A tyrosine flanked by acidic side chains marks the helical face of the target considered here, an addiction module toxin of the RelE/StbE family. The binder is a nanobody of 126 residues. Every structure described below, and every statement about binding, comes from computation rather than measurement.

The target sequence is: MMELHWTTHAIQDREAIYDYIEANNPSAALALDELFAEKAARLINQPSLGRPGRVPGTREWVAHQNYILVYDVVGRSVRMLRILHAARQWPP

The nanobody begins as: EVQLVESGGGLVQPGGSLRLSCAASGFIFSTYSMSWVRQAPGKGLEWIGRIMFTGRTKYNPSLKSLVTISRDNSKNTLYLQMNSLRAEDTATYYCARWKPGIGTSGTITVGDFAYWGQGTTVTVSS

The predicted pose of the binder on its target:
């Protein structure tokens, strides 16, 4: 069984996105945060849903119109590395 | 199967305290943010607050001084501590997960949540 891990950077991204949206729309922030959790959980069973990422060894999944989940698979773990806004340049 | 089961409700005197629990199963509890909501008899839903998967909390401003939300990810359990209870706090209390998506602003309704518990009833009475 694969495990799901959220790295420090992914946690920071998730919280920053939440705070940004919550400032104007608390219900939208909660709904989007739930979407990120649900999409990440799907990767446990379907780790190939993302395409090969711009950083070698990572995968990217456009799980929302405006957000990309960046992750890798190491051993039996799916590791959430970043949540990026779709237009954002990364890595910088 | 996602299950949320609230417990700890009952009769309490005004000024009293009560701790509610929500046992979660069927999902990776530690990765989800959770909410508490309540419904007084004959009233609409009232959002109490949410706790992020990291443990950060935010509360309905009108209830902020009366409630504390916590979680224990090792036990898959969400908690609501209530203090200085008043008659107007009489309600059925639910733990819930939001429906994933874009969301909309407005009044919280039943349709805003993907999963509910059956609720636990708190009665504040002399």
């Amino acid at each position: 069984m694969m495990e799901l891990h959220w790295t420090t950077h992914a946690i920071q991204d998730r919280e920053a996105i939440y705070d940004y949206i919550e400032a104007n729309n608390p219900s939208a922030a909660l709904a989007l945060d739930e979407l990120f959790a649900e999409k990440a959980a799907r990767l446990i069973n379907q780790p190939s849903l993302g395409r090969p990422g711009r950083v070698p060894g990572t995968r990217e999944w456009v799980a929302h119109q405006n957000y990309i989940l960046v992750y890798d698979v190491v051993g039996r773990s799916v590791r959430m590395l970043r949540i990026l806004h779709a237009a954002r340049q990364w890595p910088p | 199967e996602v299950q949320l089961v609230e417990s700890g409700g009952g009769l309490v005197q005004p000024g009293g305290s009560l701790r509610l629990s929500c046992a979660a199963s069927g999902f990776i509890f530690s990765t989800y943010s959770m909410s508490w909501v309540r419904q007084a008899p004959g009233k609409g839903l009232e959002w109490i607050g949410r706790i992020m998967f990291t443990g950060r909390t935010k509360y309905n401003p009108s209830l902020k001084s009366l409630v504390t939300i916590s979680r224990d990810n090792s036990k898959n359990t969400l908690y609501l501590q209530m203090n200085s209870l008043r008659a107007e706090d009489t309600a059925t209390y639910y733990c819930a997960r939001w429906k994933p998506g874009i969301g909309t602003s407005g009044t919280i309704t039943v349709g805003d949540f993907a999963y509910w518990g059956q609720g636990t009833t708190v009665t504040v009475s002399s």

Residues are numbered sequentially along each chain, not by an antibody scheme. In the starting model the target's tyrosine, Y18, meets R50 and M52 of the binder's CDR2, while binder R50, R56 and K58 form salt bridges across the target's E15, D19 and E22. CDR1 reaches the target's W6, R14 and the stretch from D33 to E38, and CDR3 follows the helix from S27 to L35. Each round makes one substitution in the parent sequence, the best design up to that point, and is judged against it.

The first round tests G103A in CDR3, where the glycine only grazes the target's S27, A28 and A31. Predicted affinity falls. The alanine rests against target A28, and binder W47 gains contact with target L30, so lost contacts do not explain the result. The loop may need the backbone freedom of glycine.

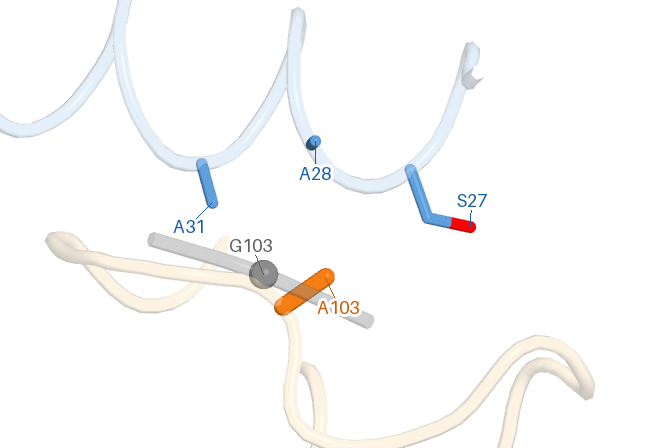
G103A beside target S27, A28 and A31, with the old residue in gray, the new one in orange and the target's residues in blue. The close-ups each come from a single predicted structure, whose polar contacts are dashed; the text follows the consensus of the predictions, so the two can differ.

P100R replaces a CDR3 proline that lies against the target's E34 and L35. The calculation disfavors it. Arginine keeps contact with L35 and forms a salt bridge with target E38, but it also approaches the like charge of target K39, and binder G101 loses its backbone hydrogen bonds to target A31 and L32. The new ion pair probably cannot repay the repulsion and the disturbed main chain.

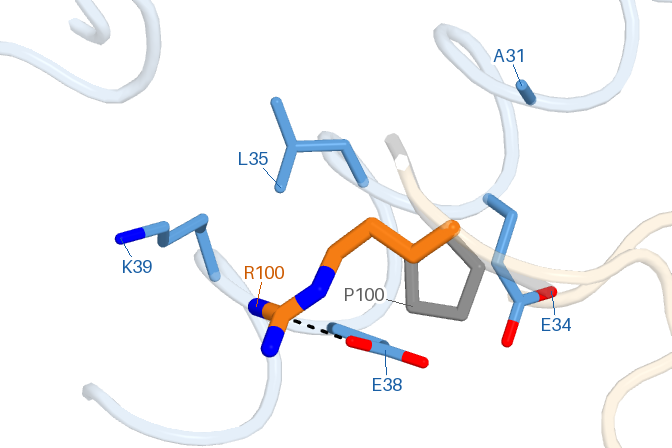
P100R with target A31, E34, L35, E38 and K39.

In the third round, W98Y alters a CDR3 tryptophan resting on the target's S27 and L30. Computed binding goes up, and Y98 enters the parent sequence. The tyrosine retains these contacts, extends to target A31 and hydrogen bonds to S27. Binder I108 now settles on target P26 and L30, while binder R50 leaves L30. A smaller ring with a hydroxyl seems to suit this partly polar patch and may let the loop fit more closely.

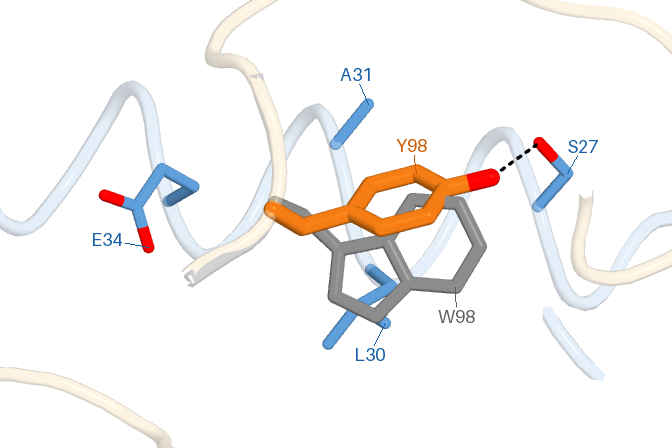
W98Y with target S27, L30, A31 and E34.

Further along CDR3, I102Y changes an isoleucine that contacts the target's H64. Predicted affinity is essentially unchanged, and isoleucine stays. Tyrosine lies against the same histidine, its ring and hydroxyl apparently finding nothing further to use.

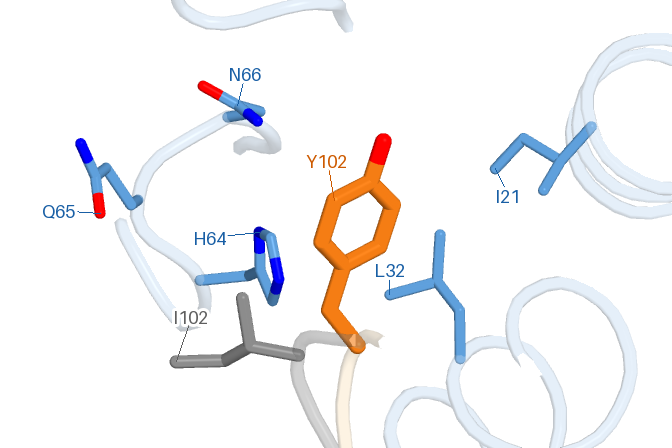
I102Y with target I21, L32, H64, Q65 and N66.

The fifth round, M52R, concerns the CDR2 methionine set against target Y18. The substitution is favored by the calculation and carried forward. Arginine preserves the contact with Y18 and adds salt bridges to the target's E15 and D33. It also comes near target R14, and in CDR1, T31 loses its hold on target L4 and W6, and S33 its hydrogen bond to target D33. The likely reading is that a long cation, able to cover the ring and reach the surrounding acids, outweighs these costs.

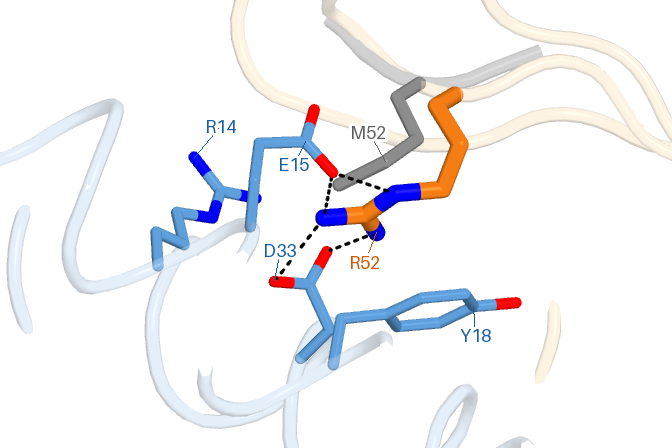
M52R with target R14, E15, Y18 and D33.

I108F enlarges the CDR3 side chain that now covers the target's P26 and L30. Computed binding goes down. Phenylalanine keeps those partners and adds target S27, and binder T31 and R50 pick up packing elsewhere. However, binder Y98 loses its hydrogen bond to S27, as does the backbone of binder G106 to target N25, which suggests that the ring crowds nearby polar interactions.

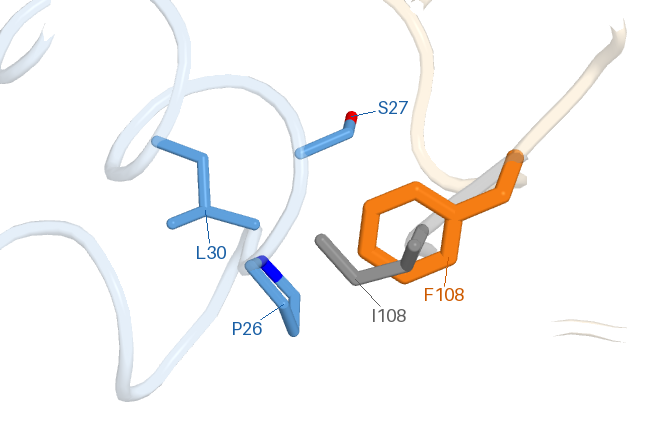
I108F with target P26, S27 and L30.

At the base of CDR3, R97Y replaces an arginine that forms salt bridges with the target's E34 and E38. Predicted affinity falls sharply. Tyrosine scarcely reaches E34, binder Y98 comes away from target S27, and binder G101 loses its backbone bond to target A31. The arginine appears both to complement the acidic helix and to help seat the loop that follows it.

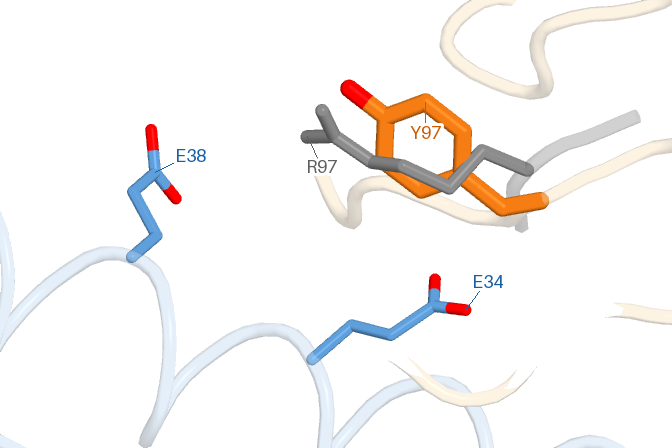
R97Y with target E34 and E38.

The eighth round makes Y32H in CDR1, where tyrosine lies across the target's E34, A37 and E38. Predicted affinity rises, and H32 joins the parent sequence. Histidine gives up E38 but stays against E34 and A37 and forms a hydrogen bond to E34. A compact polar ring that can donate to the carboxylate is plausibly worth more here than broader coverage.

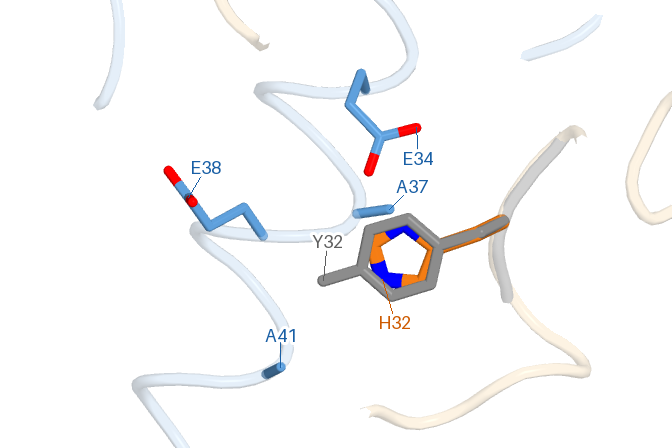
Y32H with target E34, A37, E38 and A41.

I102F returns to the binder isoleucine beside target H64. Computed binding holds about level, and the substitution is not kept. Phenylalanine leaves the histidine and only brushes target A31, suggesting that the H64 contact contributes little.

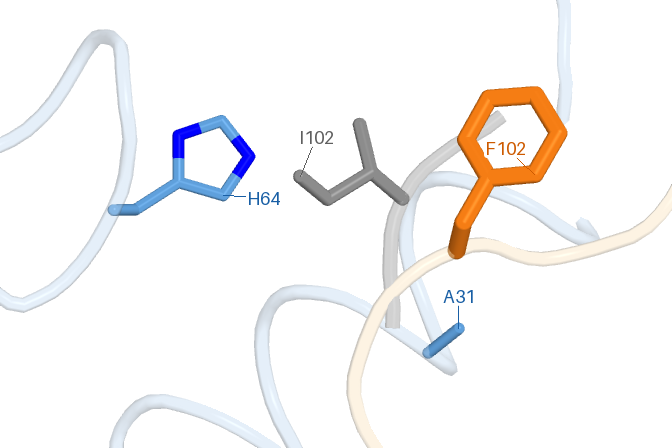
I102F with target A31 and H64.

T31V changes a CDR1 threonine whose contact at this stage is a backbone hydrogen bond with target R14. The calculation shows no clear preference, so threonine remains. Valine keeps that bond and touches target W6, while binder R97 loses some packing against target E34. These small shifts may cancel, and the backbone bond evidently does not require threonine.

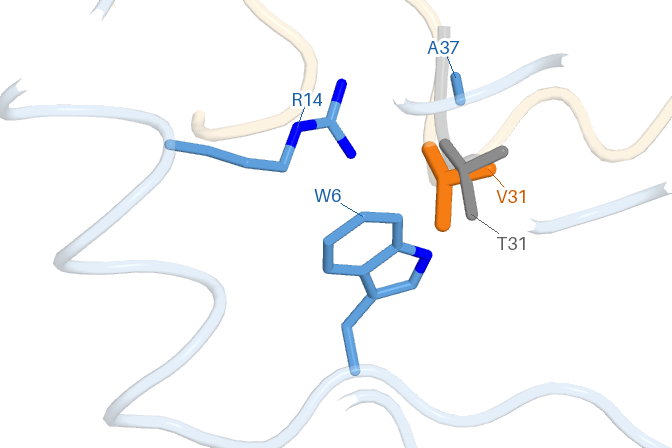
T31V with target W6, R14 and A37.

In the eleventh round, R97N replaces the CDR3 arginine, which in the current parent sequence lies along target E34 and pairs with its charge. This substitution is disfavored by the calculation. Asparagine makes no stable contact with the target. Binder Y98 shifts from target S27 to E34 and binder I28 leaves target L4, although binder T104 gains a backbone hydrogen bond with S27. Since a large and a small neutral residue both lower predicted affinity, arginine's charge and reach are probably what matter.

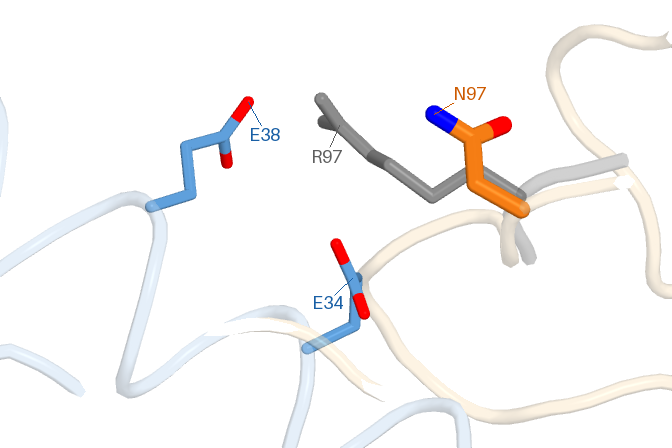
R97N with target E34 and E38.

P100T exchanges the CDR3 proline, now in contact with the target's E34, L35 and E38. Predicted affinity hardly moves, and proline is retained. Threonine covers the same residues, though binder R97 packs less against E34. Read alongside P100R, this suggests that the proline ring is dispensable provided the replacement is compact and uncharged.

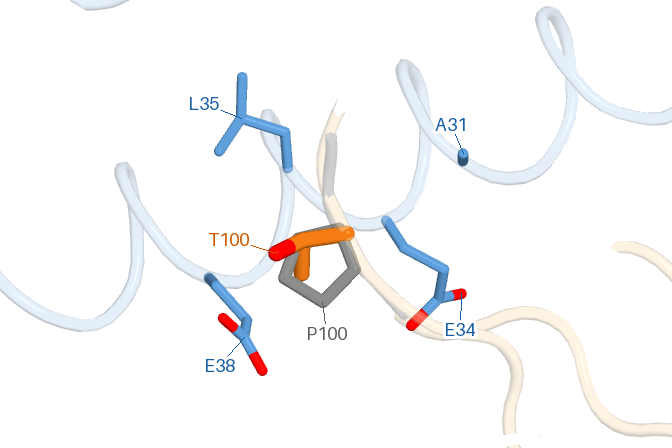
P100T with target A31, E34, L35 and E38.

With I102S, the binder isoleucine against target H64 becomes small and polar. Computed binding is much the same, and the parent sequence stands. Serine makes only glancing contact with the histidine. That serine, phenylalanine and tyrosine all do about as well as isoleucine implies that this side chain is peripheral.

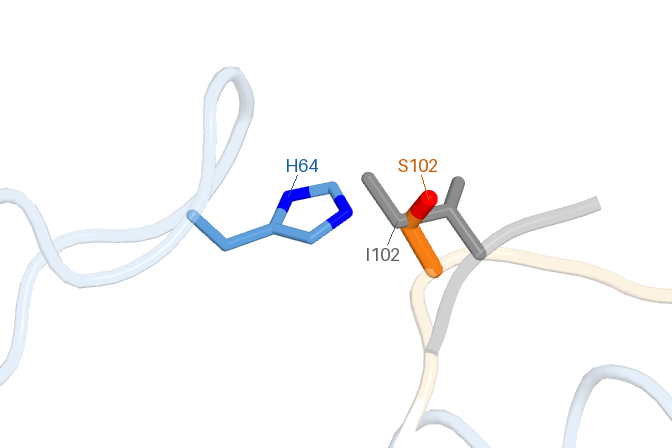
I102S with target H64.

T104S removes a methyl group from a CDR3 threonine that hydrogen bonds to target S27. The calculation is indifferent, and threonine stays. Serine sits loosely near the target's N25, S27 and A28 without that bond, which therefore seems to be of little value.

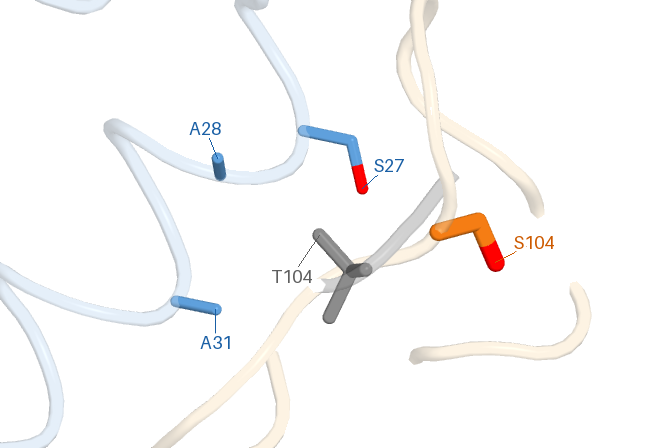
T104S with target S27, A28 and A31.

T104G removes the same side chain altogether, including the hydroxyl that meets target S27. Predicted affinity again stays level, and glycine is not adopted. It only skims the target's N25, S27 and A28, and binder K58 loses its salt bridge with target E22. Neither lost interaction appears essential in this setting.

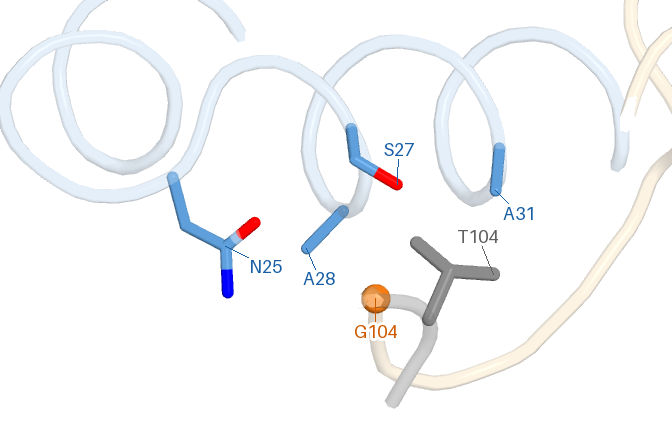
T104G with target N25, S27, A28 and A31.

G101M adds a side chain to the CDR3 glycine whose main chain hydrogen bonds to that of target A31. Computed binding goes down. Methionine hardly touches A31, the backbone bond is gone, and binder I108 loses contact with target L30. Glycine probably permits a close approach to the helix that a long side chain obstructs.

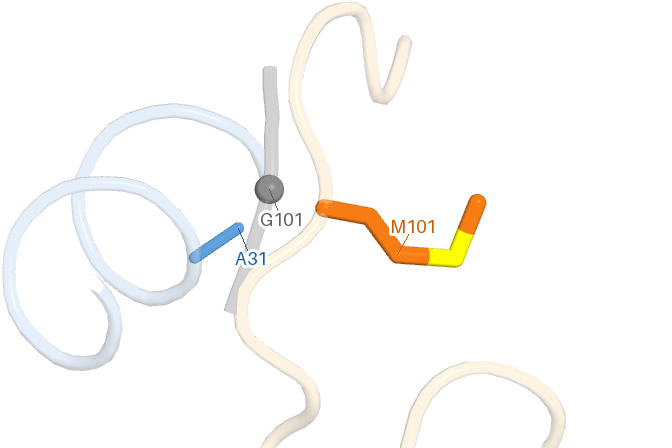
G101M with target A31.

T31D places an acid at the CDR1 position that shares a backbone hydrogen bond with target R14. There is no appreciable change in predicted affinity, and threonine is kept. Aspartate maintains the bond and accepts another from target W6, a gain perhaps offset by the cost of drawing a charged group out of water. As with valine, added contact with W6 brings no net benefit.

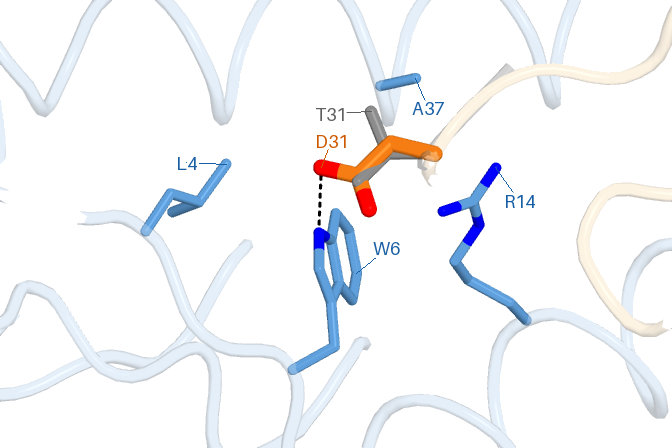
T31D with target L4, W6, R14 and A37.

The best design overall is Y32H+M52R+W98Y. Its predicted affinity is far above that of the starting nanobody, and its interface is modelled with confidence.

Its sequence is: EVQLVESGGGLVQPGGSLRLSCAASGFIFSTHSMSWVRQAPGKGLEWIGRIRFTGRTKYNPSLKSLVTISRDNSKNTLYLQMNSLRAEDTATYYCARYKPGIGTSGTITVGDFAYWGQGTTVTVSS

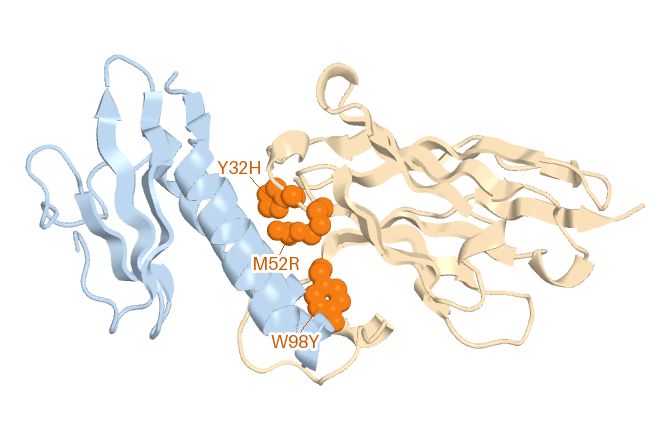
The final complex, with the target in pale blue, the binder in pale orange and the side chains of Y32H+M52R+W98Y as orange spheres.

Against this target, the predictions favor a binder that answers the acidic helices with well-placed cations and hydrogen bond donors. The clearest cases are arginine at binder position 97, paired with target E34; arginine at 52, lying on target Y18 between E15 and D33; and histidine at 32, also bonded to E34. Binder R50, F53, T54 and R56 complete the modelled CDR2 surface, though no round tests them. On the patch from target P26 to A31, the preference is for close fit: tyrosine over tryptophan at binder position 98, isoleucine over phenylalanine at 108, and glycine at 101 and 103, with a compact neutral residue nearby at 100.

Binder positions 31, 102 and 104 tolerate the substitutions tried but gain nothing from them. The calculation disfavors neutral replacements for R97, an arginine at 100 near target K39, and added bulk at 101, 103 or 108. New contacts alone are a poor guide, particularly when they come at the expense of the modelled hydrogen bonds by which binder Y98 and the CDR3 backbone hold the loop against the target.